Shaping a nanobody against a bacterial STAS/SEC14 domain-containing protein

The target is a bacterial STAS/SEC14 domain-containing protein, or possibly one domain of it. The site of interest spans a strand near its N-terminus and a neighboring helix. The binder is a 126-residue nanobody with three binding loops, CDR1 to CDR3, numbered sequentially along the chain. All structures and outcomes here are computed, and none has been measured in an experiment.

Target sequence: MSYTIAISENGQYIICRVIGSMTVEIGQEFAKEMDSISRANNIKRFLTDVREAPNISSIYQNYEYAYKDMIDLKLQRDIRSAILADTADATHNFLETVARNAGYDVRVFHDESAAIAWLNEEM

Starting nanobody: EVQLQASGGGLVQAGGSLRLSCAASGRTFSIGNVAWFRQAPGKEREFVTAIRWHSDSTSYTDSVKGRFTISRDNAKNTVYLEMNSLKPEDTAVYYCATSRIISRSREREEEYYDYWGQGTQVTVSS

Co-folded model of the target and the binder:
């Protein structure tokens, strides 16, 4: 399991690329780092590329992440967050649903250009 | 873009302690991983320890685990290396380095780091 985090070439969004099975524990780790970079650079748009990282956490773990862990980590709520998943991968859809219900602007995409276009829209 | 100033080296007896500092200036918001490397006379530069600036996650080479501690002070844009129970084998020039990209898998690789400080000499006498 590994990930990298960088600011995009145009400076408009933060990119996290994940390889290996995605768990809520790993998600907490890079979410904290992305939030810190976001605050330091005033960047409010995230792309999380999980095309090689299916979500193996339970339904309960994903629910707890959205309603407890994100709050405990004090993650910013004004972030536009795109999750880029493989076309056949539906394992991130439940997290999208519960995070949106918890008040976070999270969307799953299967096309990188569409995700980037959405991130570049005026907020 | 980032400039690093390493300091705190010196001569110390075996079993003693030193604290190295690596102060960052310039575009400090771009600092990803910060690492210490060392180069003993006649040897290749080797990884010692790293910290991810934005999470405080740390890693250590096996020979220094339990003796060395890396930490950071955000207000001062500074990373510290506290070295305890020093051995003659720890004698080296110590370099700090940083990258613009956070990576768990590449933090031990010399080539991963974009910006390097000048070295500070640590000499441990027996």
């Amino acid at each position: 399991m590994s990930y990298t985090i960088a600011i995009s070439e145009n400076g408009q969004y933060i990119i996290c690329r994940v390889i290996g099975s995605m768990t809520v524990e790993i998600g907490q780790e890079f979410a904290k780092e992305m939030d810190s970079i976001s605050r330091a650079n005033n960047i409010k748009r995230f792309l999380t590329d999980v095309r090689e990282a299916p979500n193996i956490s339970s339904i309960y773990q994903n629910y707890e992440y959205a309603y407890k862990d994100m709050i405990d980590l004090k993650l910013q709520r004004d972030i536009r967050s795109a999750i880029l998943a493989d076309t056949a991968d539906a394992t991130h859809n439940f997290l999208e649903t519960v995070a949106r219900n918890a008040g976070y602007d999270v969307r799953v995409f299967h096309d990188e250009s569409a995700a980037i276009a959405w991130l570049n829209e005026e907020m | 873009e980032v400039q690093l100033q390493a300091s705190g080296g010196g001569l110390v007896q075996a079993g003693g302690s030193l604290r190295l500092s690596c102060a960052a200036s310039g575009r400090t918001f771009s600092i990803g991983n910060v690492a210490w490397f060392r180069q003993a006379p006649g040897k290749e530069r080797e990884f010692v320890t790293a910290i991810r600036w934005h999470s405080d996650s740390t890693s250590y080479t096996d020979s220094v685990k339990g003796r060395f501690t890396i930490s950071r002070d955000n207000a001062k844009n500074t990373v510290y290396l506290e070295m305890n129970s020093l051995k003659p084998e720890d004698t080296a020039v110590y370099y700090c380095a940083t990258s613009r990209i956070i990576s768990r898998s590449r933090e031990r690789e010399e080539e991963y780091y974009d910006y390097w400080g000048q070295g500070t000499q640590v000499t441990v006498s027996s």

Each step makes one change to the parent sequence, meaning the best design so far. The first parent is the starting nanobody, which has no reliably modelled position on the target.

Could you describe how changing the binder's Gly32 to Leu, in CDR1, fares against the parent sequence?

Prediction: It fares far better. The nanobody now settles into a defined pose, with Leu32 against the target's Ala6 and Ile7 on the strand and Ile37 on the helix. Glycine has no side chain to offer this nonpolar patch, so leucine probably supplies a missing hydrophobic anchor. Leu32 is carried forward.

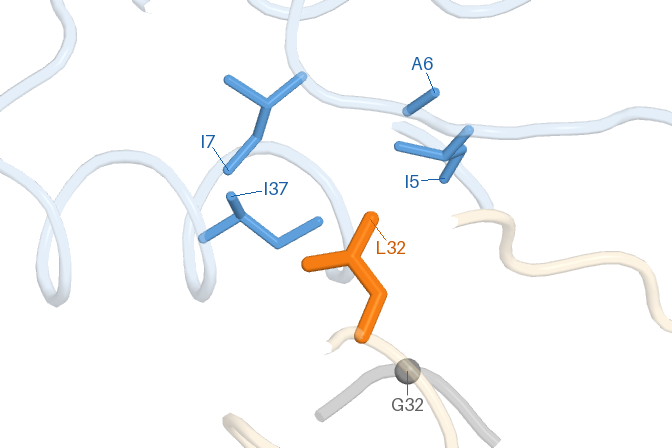
Gly32 to Leu, with the old residue gray, the new side chain orange and the target's Ile5, Ala6, Ile7 and Ile37 blue. Each close-up shows one of several predicted models, with close polar atoms joined by dashes; some don't hold up in repeat predictions, and the text doesn't count them.

Can I order the binder with Leu32 changed to Asp without worrying about losing binding?

Prediction: No, binding likely drops sharply. The packing against the target's Ala6, Ile7 and Ile37 gives way to an uncertain pose. Aspartate branches like leucine but is shorter and charged, and burying a carboxylate among nonpolar groups is probably too costly. Leu32 stays.

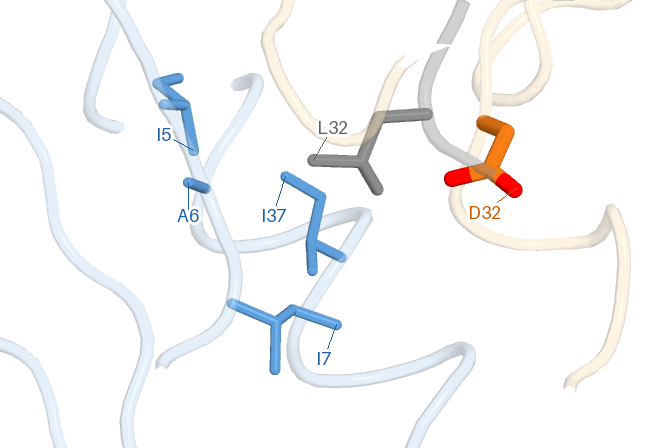
Leu32 to Asp, with the target's Ile5, Ala6, Ile7 and Ile37.

Does changing the binder's Leu32 to Tyr weaken binding?

Prediction: Yes, greatly. Again the model cannot place the nanobody with confidence. Tyrosine has plenty of nonpolar surface, but its rigid ring and polar tip may not fit where leucine nestles between the target's strand and helix. The parent sequence is kept.

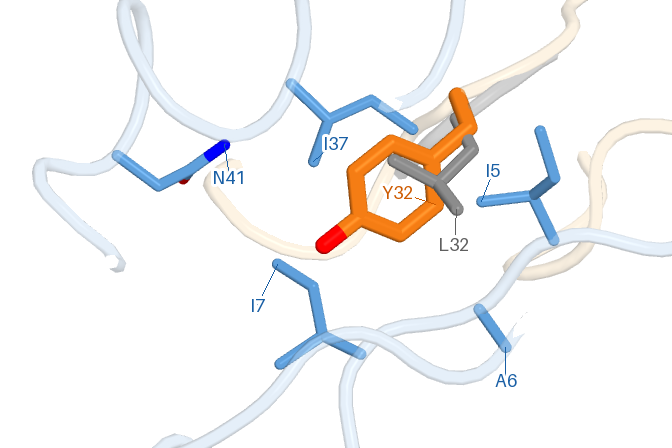
Leu32 to Tyr, with the target's Ile5, Ala6, Ile7, Ile37 and Asn41.

Could you assess whether Ser55 to Arg, in CDR2, makes this a better or a worse binder?

Prediction: A far worse binder. Ser55 only grazes the target's Glu33 and Ser36, yet with arginine no dependable pose emerges. Arginine could in principle pair with glutamate, and these light contacts do not explain so large a setback. Ser55 stays.

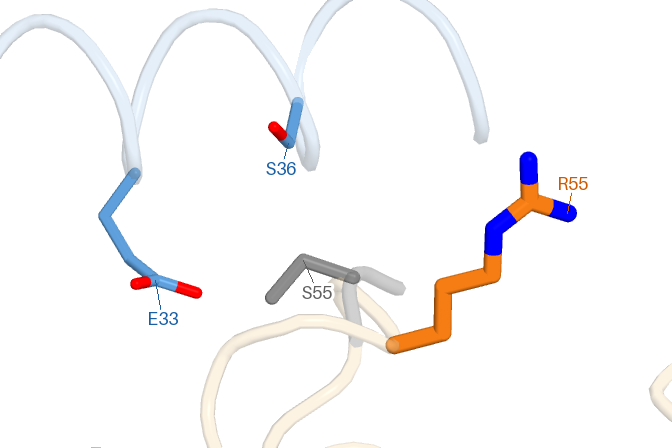
Ser55 to Arg, laid onto the earlier design's pose, with the target's Glu33 and Ser36.

My colleague thinks changing the binder's Arg100 to Trp, in CDR3, makes it bind more poorly than the parent sequence. Is that true?

Prediction: Yes, the model agrees with your colleague. Arg100 brushes the target's Ile5, Ala6 and Glu9, while tryptophan brushes only Ile5 and Ala6. The large ring finds no real packing and may be awkward to accommodate, though such faint contacts leave the cause uncertain. The change is dropped.

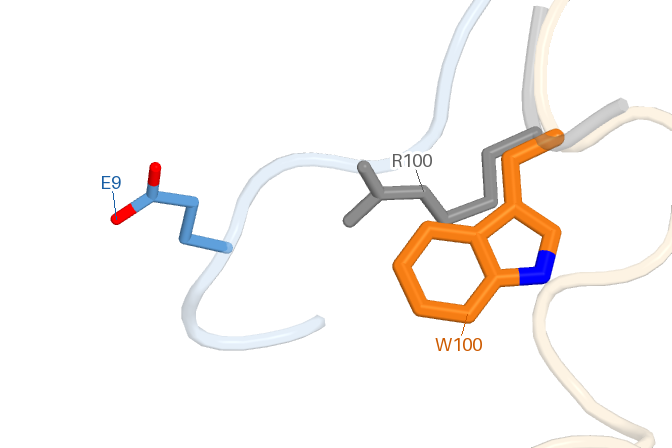
Arg100 to Trp, with the target's Glu9.

What's the binding outcome of changing the binder's His54 to Tyr, in CDR2?

Prediction: An improvement. Both residues rest against Ile37 and Ala40 on the target's helix and hydrogen-bond to its Asn41. Since the partners are the same, the gain may come from a larger ring covering the nonpolar surface more fully while still offering a polar group. Tyr54 joins Leu32 in the parent sequence.

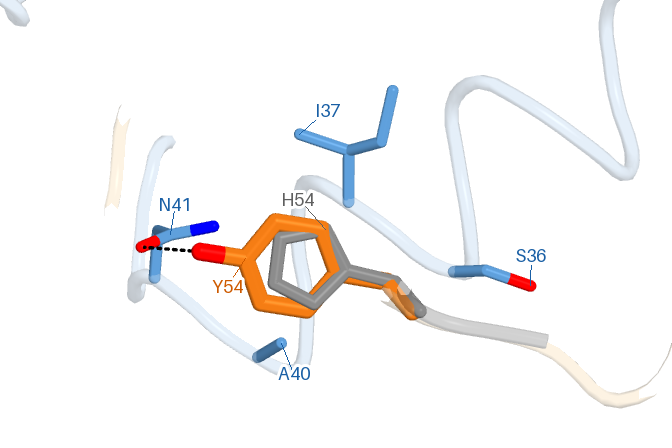
His54 to Tyr, with the target's Ser36, Ile37, Ala40 and Asn41.

How does changing the binder's Leu32 to Ala fare against the parent sequence?

Prediction: It fares far worse. Even with Tyr54 present, the pose becomes unreliable. A methyl group is probably too short to span the target's Ala6, Ile7 and Ile37 as leucine does. Together with glycine, aspartate and tyrosine, this suggests that both size and nonpolar character matter here. Leu32 remains.

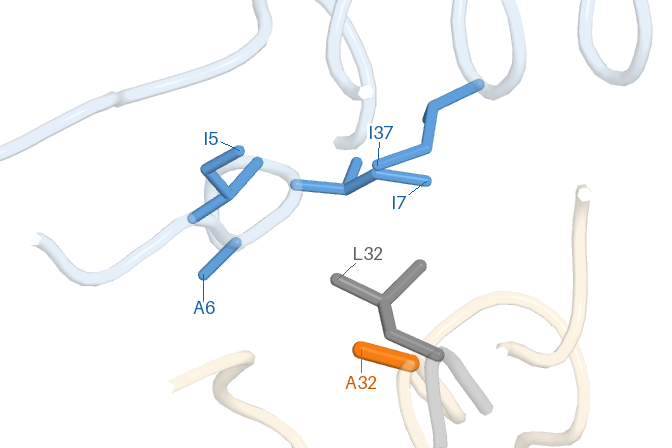
Leu32 to Ala, with the target's Ile5, Ala6, Ile7 and Ile37.

Can I order the binder with Arg104 changed to Pro, in CDR3, without risking a loss of binding?

Prediction: Yes, binding should improve. Arginine's salt bridge with the target's Glu29 disappears, and proline lies against the target's Tyr3 instead. Elsewhere, the binder's Ser55 gains a hydrogen bond to the target's Glu33. Proline sits well on aromatic rings and can stiffen a loop, which may outweigh an ion pair that competes with water. Pro104 is carried forward with Leu32 and Tyr54.

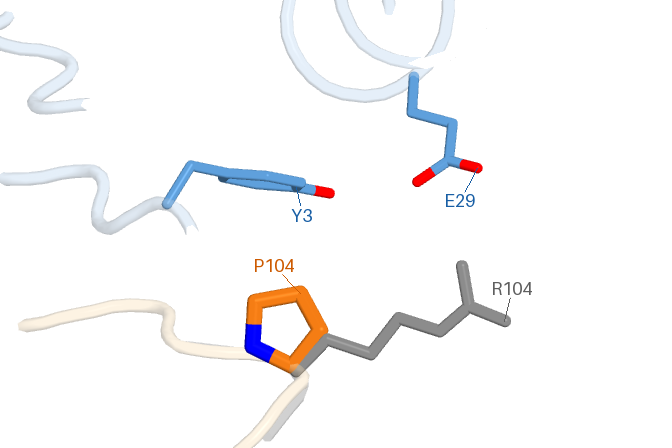
Arg104 to Pro, with the target's Tyr3 and Glu29.

Does changing the binder's Ile102 to Phe, in CDR3, weaken binding?

Prediction: Yes, it does. Ile102 shares a backbone-to-backbone hydrogen bond with the target's Ile5 and presses against Ile5 and Glu33. Phenylalanine keeps all this and reaches the target's Tyr3, while the binder's Leu32 gains contact with Ile5. Added contacts do not explain a decline, but isoleucine's compact, beta-branched shape may better suit pairing with a strand. Ile102 stays.

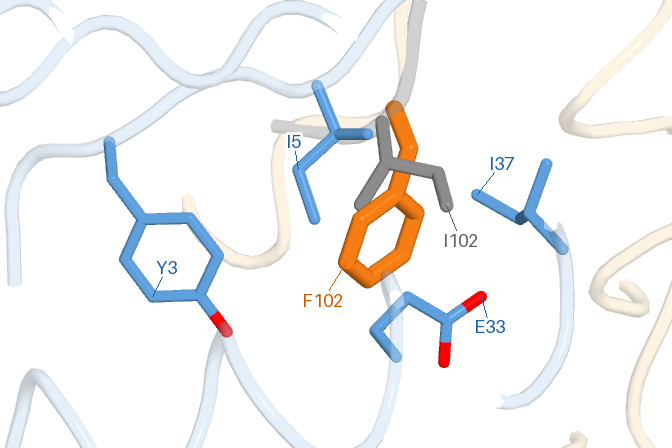
Ile102 to Phe, with the target's Tyr3, Ile5, Glu33 and Ile37.

Would you say Ile101 to Val, in CDR3, makes this a better or a worse binder?

Prediction: Neither; it stays comparable. Both side chains lean on the target's Thr4, so isoleucine's extra carbon seems dispensable. A salt bridge also appears between the binder's Arg100 and the target's Glu9, with no net benefit. The parent sequence keeps Ile101.

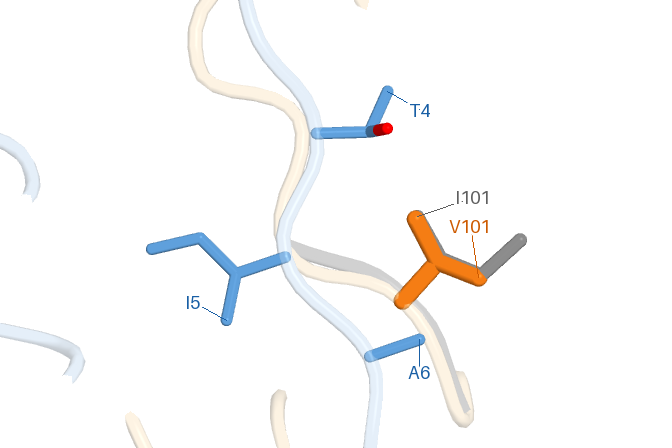
Ile101 to Val, with the target's Thr4, Ile5 and Ala6.

Is my colleague right that changing the binder's Arg52 to Tyr, in CDR2, gives poorer binding than the parent sequence?

Prediction: No, binding is comparable. Arginine both lies against the target's Glu33 and forms a salt bridge with it, whereas tyrosine keeps only the packing. The binder's Ser57 gains a hydrogen bond to Glu33, and its Ile102 loses contact with that residue. Either these shifts balance out or the salt bridge contributes little. Arg52 is retained.

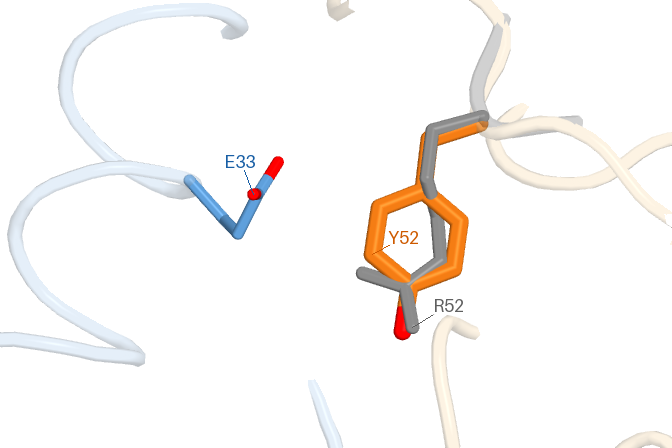
Arg52 to Tyr, with the target's Glu33.

What happens to binding when the binder's Ser55 is changed to Tyr?

Prediction: No meaningful shift. Serine's hydrogen bond to the target's Glu33 is replaced by a ring resting on Lys32 and Glu33 of the helix. The carbon stretches of these charged side chains can support a ring, and the trade appears about even. Ser55 is kept.

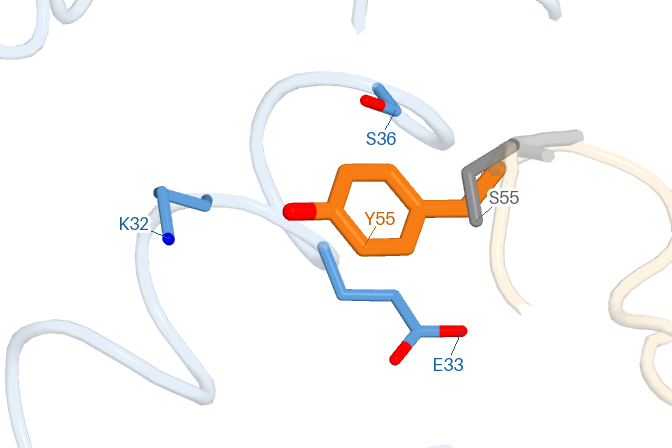
Ser55 to Tyr, with the target's Lys32, Glu33 and Ser36.

Could you tell me how changing the binder's Ser103 to His, in CDR3, compares with the parent sequence?

Prediction: It fares about equally. Serine skims the target's Tyr3 and Thr4, while histidine makes fuller contact with Thr4. The binder's Ser55 meanwhile loses its hydrogen bond to the target's Glu33, which may offset any gain. The change is not adopted.

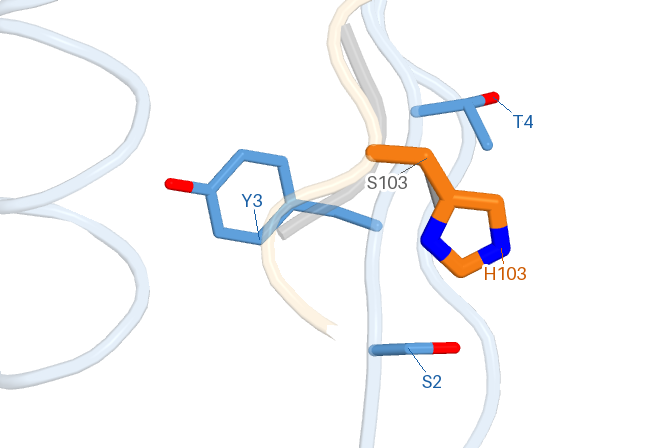
Ser103 to His, with the target's Ser2, Tyr3 and Thr4.

Can I order Ser55 to Arg in the current parent sequence, which carries Tyr54 and Pro104, without worrying about losing binding?

Prediction: Yes, binding should hold steady. In place of serine's hydrogen bond, arginine forms a salt bridge with the target's Glu33 and lies along Glu33 and Ser36, but it also nears the like-charged Lys32. The target's Glu9 gains a backbone hydrogen bond from the binder's Arg27 and a salt bridge with its Arg100. The same change cost the earlier parent its pose, so Tyr54 and Pro104 may together make the interface more forgiving. With no overall gain, Ser55 stays.

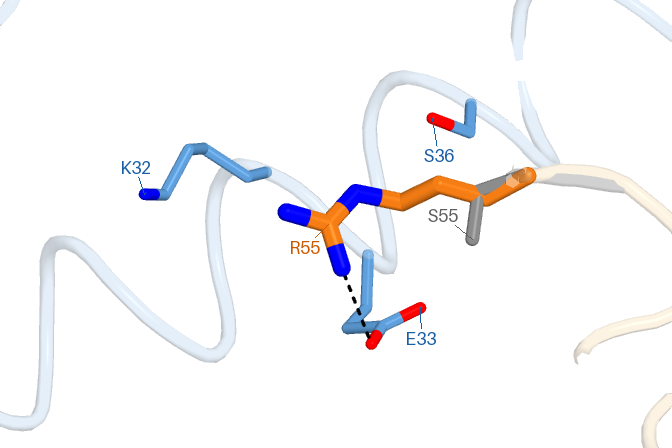
Ser55 to Arg, with the target's Lys32, Glu33 and Ser36.

Does changing the binder's Arg100 to Ser weaken binding?

Prediction: No, binding looks unaffected. Either residue makes only glancing contact with the target's Ile5 and Ala6. The positive charge thus seems unnecessary, and tryptophan's earlier penalty more likely reflects its bulky ring than the loss of arginine. The parent sequence is unchanged.

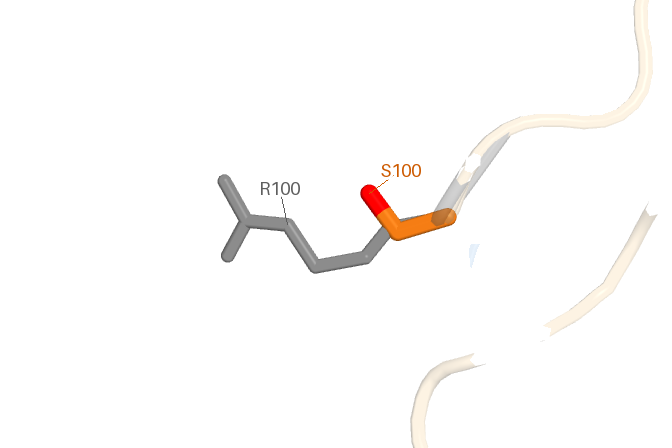
Ile-free close-up of Arg100 to Ser, with no target residue near enough to be drawn.

Could I trouble you to judge whether Ile102 to Trp makes this a better or a worse binder?

Prediction: A worse binder. Tryptophan preserves the backbone hydrogen bond to the target's Ile5 and the packing on Ile5 and Glu33. The binder's Arg27 and Ser103 gain hydrogen bonds to the target's backbone at Glu9 and Tyr3 respectively, and its Leu32 reaches Ile5, but its Ser55 loses the bond to Glu33. As with phenylalanine, extra contacts accompany a poorer result, suggesting that a large ring fits less comfortably here. Ile102 stays.

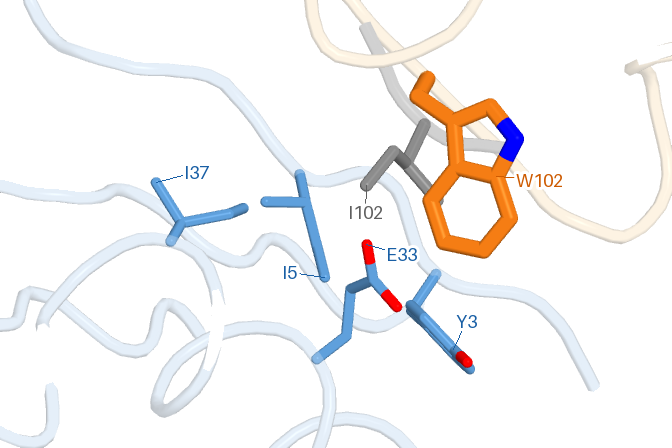
Ile102 to Trp, with the target's Tyr3, Ile5, Glu33 and Ile37.

The best design overall combines Gly32 to Leu, His54 to Tyr and Arg104 to Pro. It has a confidently modelled interface and is predicted to bind far better than the starting nanobody.

Final nanobody: EVQLQASGGGLVQAGGSLRLSCAASGRTFSILNVAWFRQAPGKEREFVTAIRWYSDSTSYTDSVKGRFTISRDNAKNTVYLEMNSLKPEDTAVYYCATSRIISPSREREEEYYDYWGQGTQVTVSS

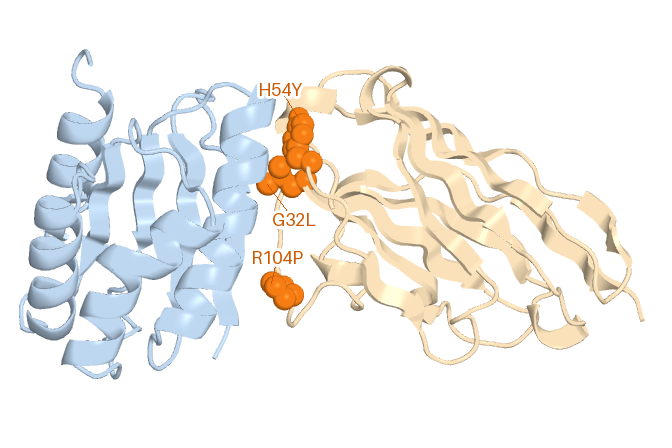
The whole final complex, with the target pale blue, the binder pale orange and the side chains that differ from the start as orange spheres.

What does this target want from a binder? Above all, the predictions favor a medium-sized aliphatic side chain, leucine, at binder position 32, bridging the target's Ala6, Ile7 and Ile37. Along the target's helix they favor tyrosine at binder position 54, covering Ile37 and Ala40 and hydrogen-bonding to Asn41. Along its strand they favor the binder's Ile102, paired backbone to backbone with Ile5, and Pro104 against Tyr3. The binder's Phe29 also lies against the target's Ile7 and Asn41, but was never varied.

The binder's Arg52 and Ser55 engage the target's Glu33, and its Ile101 rests on Thr4, yet all three accept substitutes in the final design, as does Ser103. The predictions argue against tiny, acidic or bulky aromatic residues at binder position 32, large rings at 102 and tryptophan at 100, and they tolerate arginine at 55 only in the improved background. Overall, they reward well-fitted nonpolar packing more than added bulk or extra salt bridges.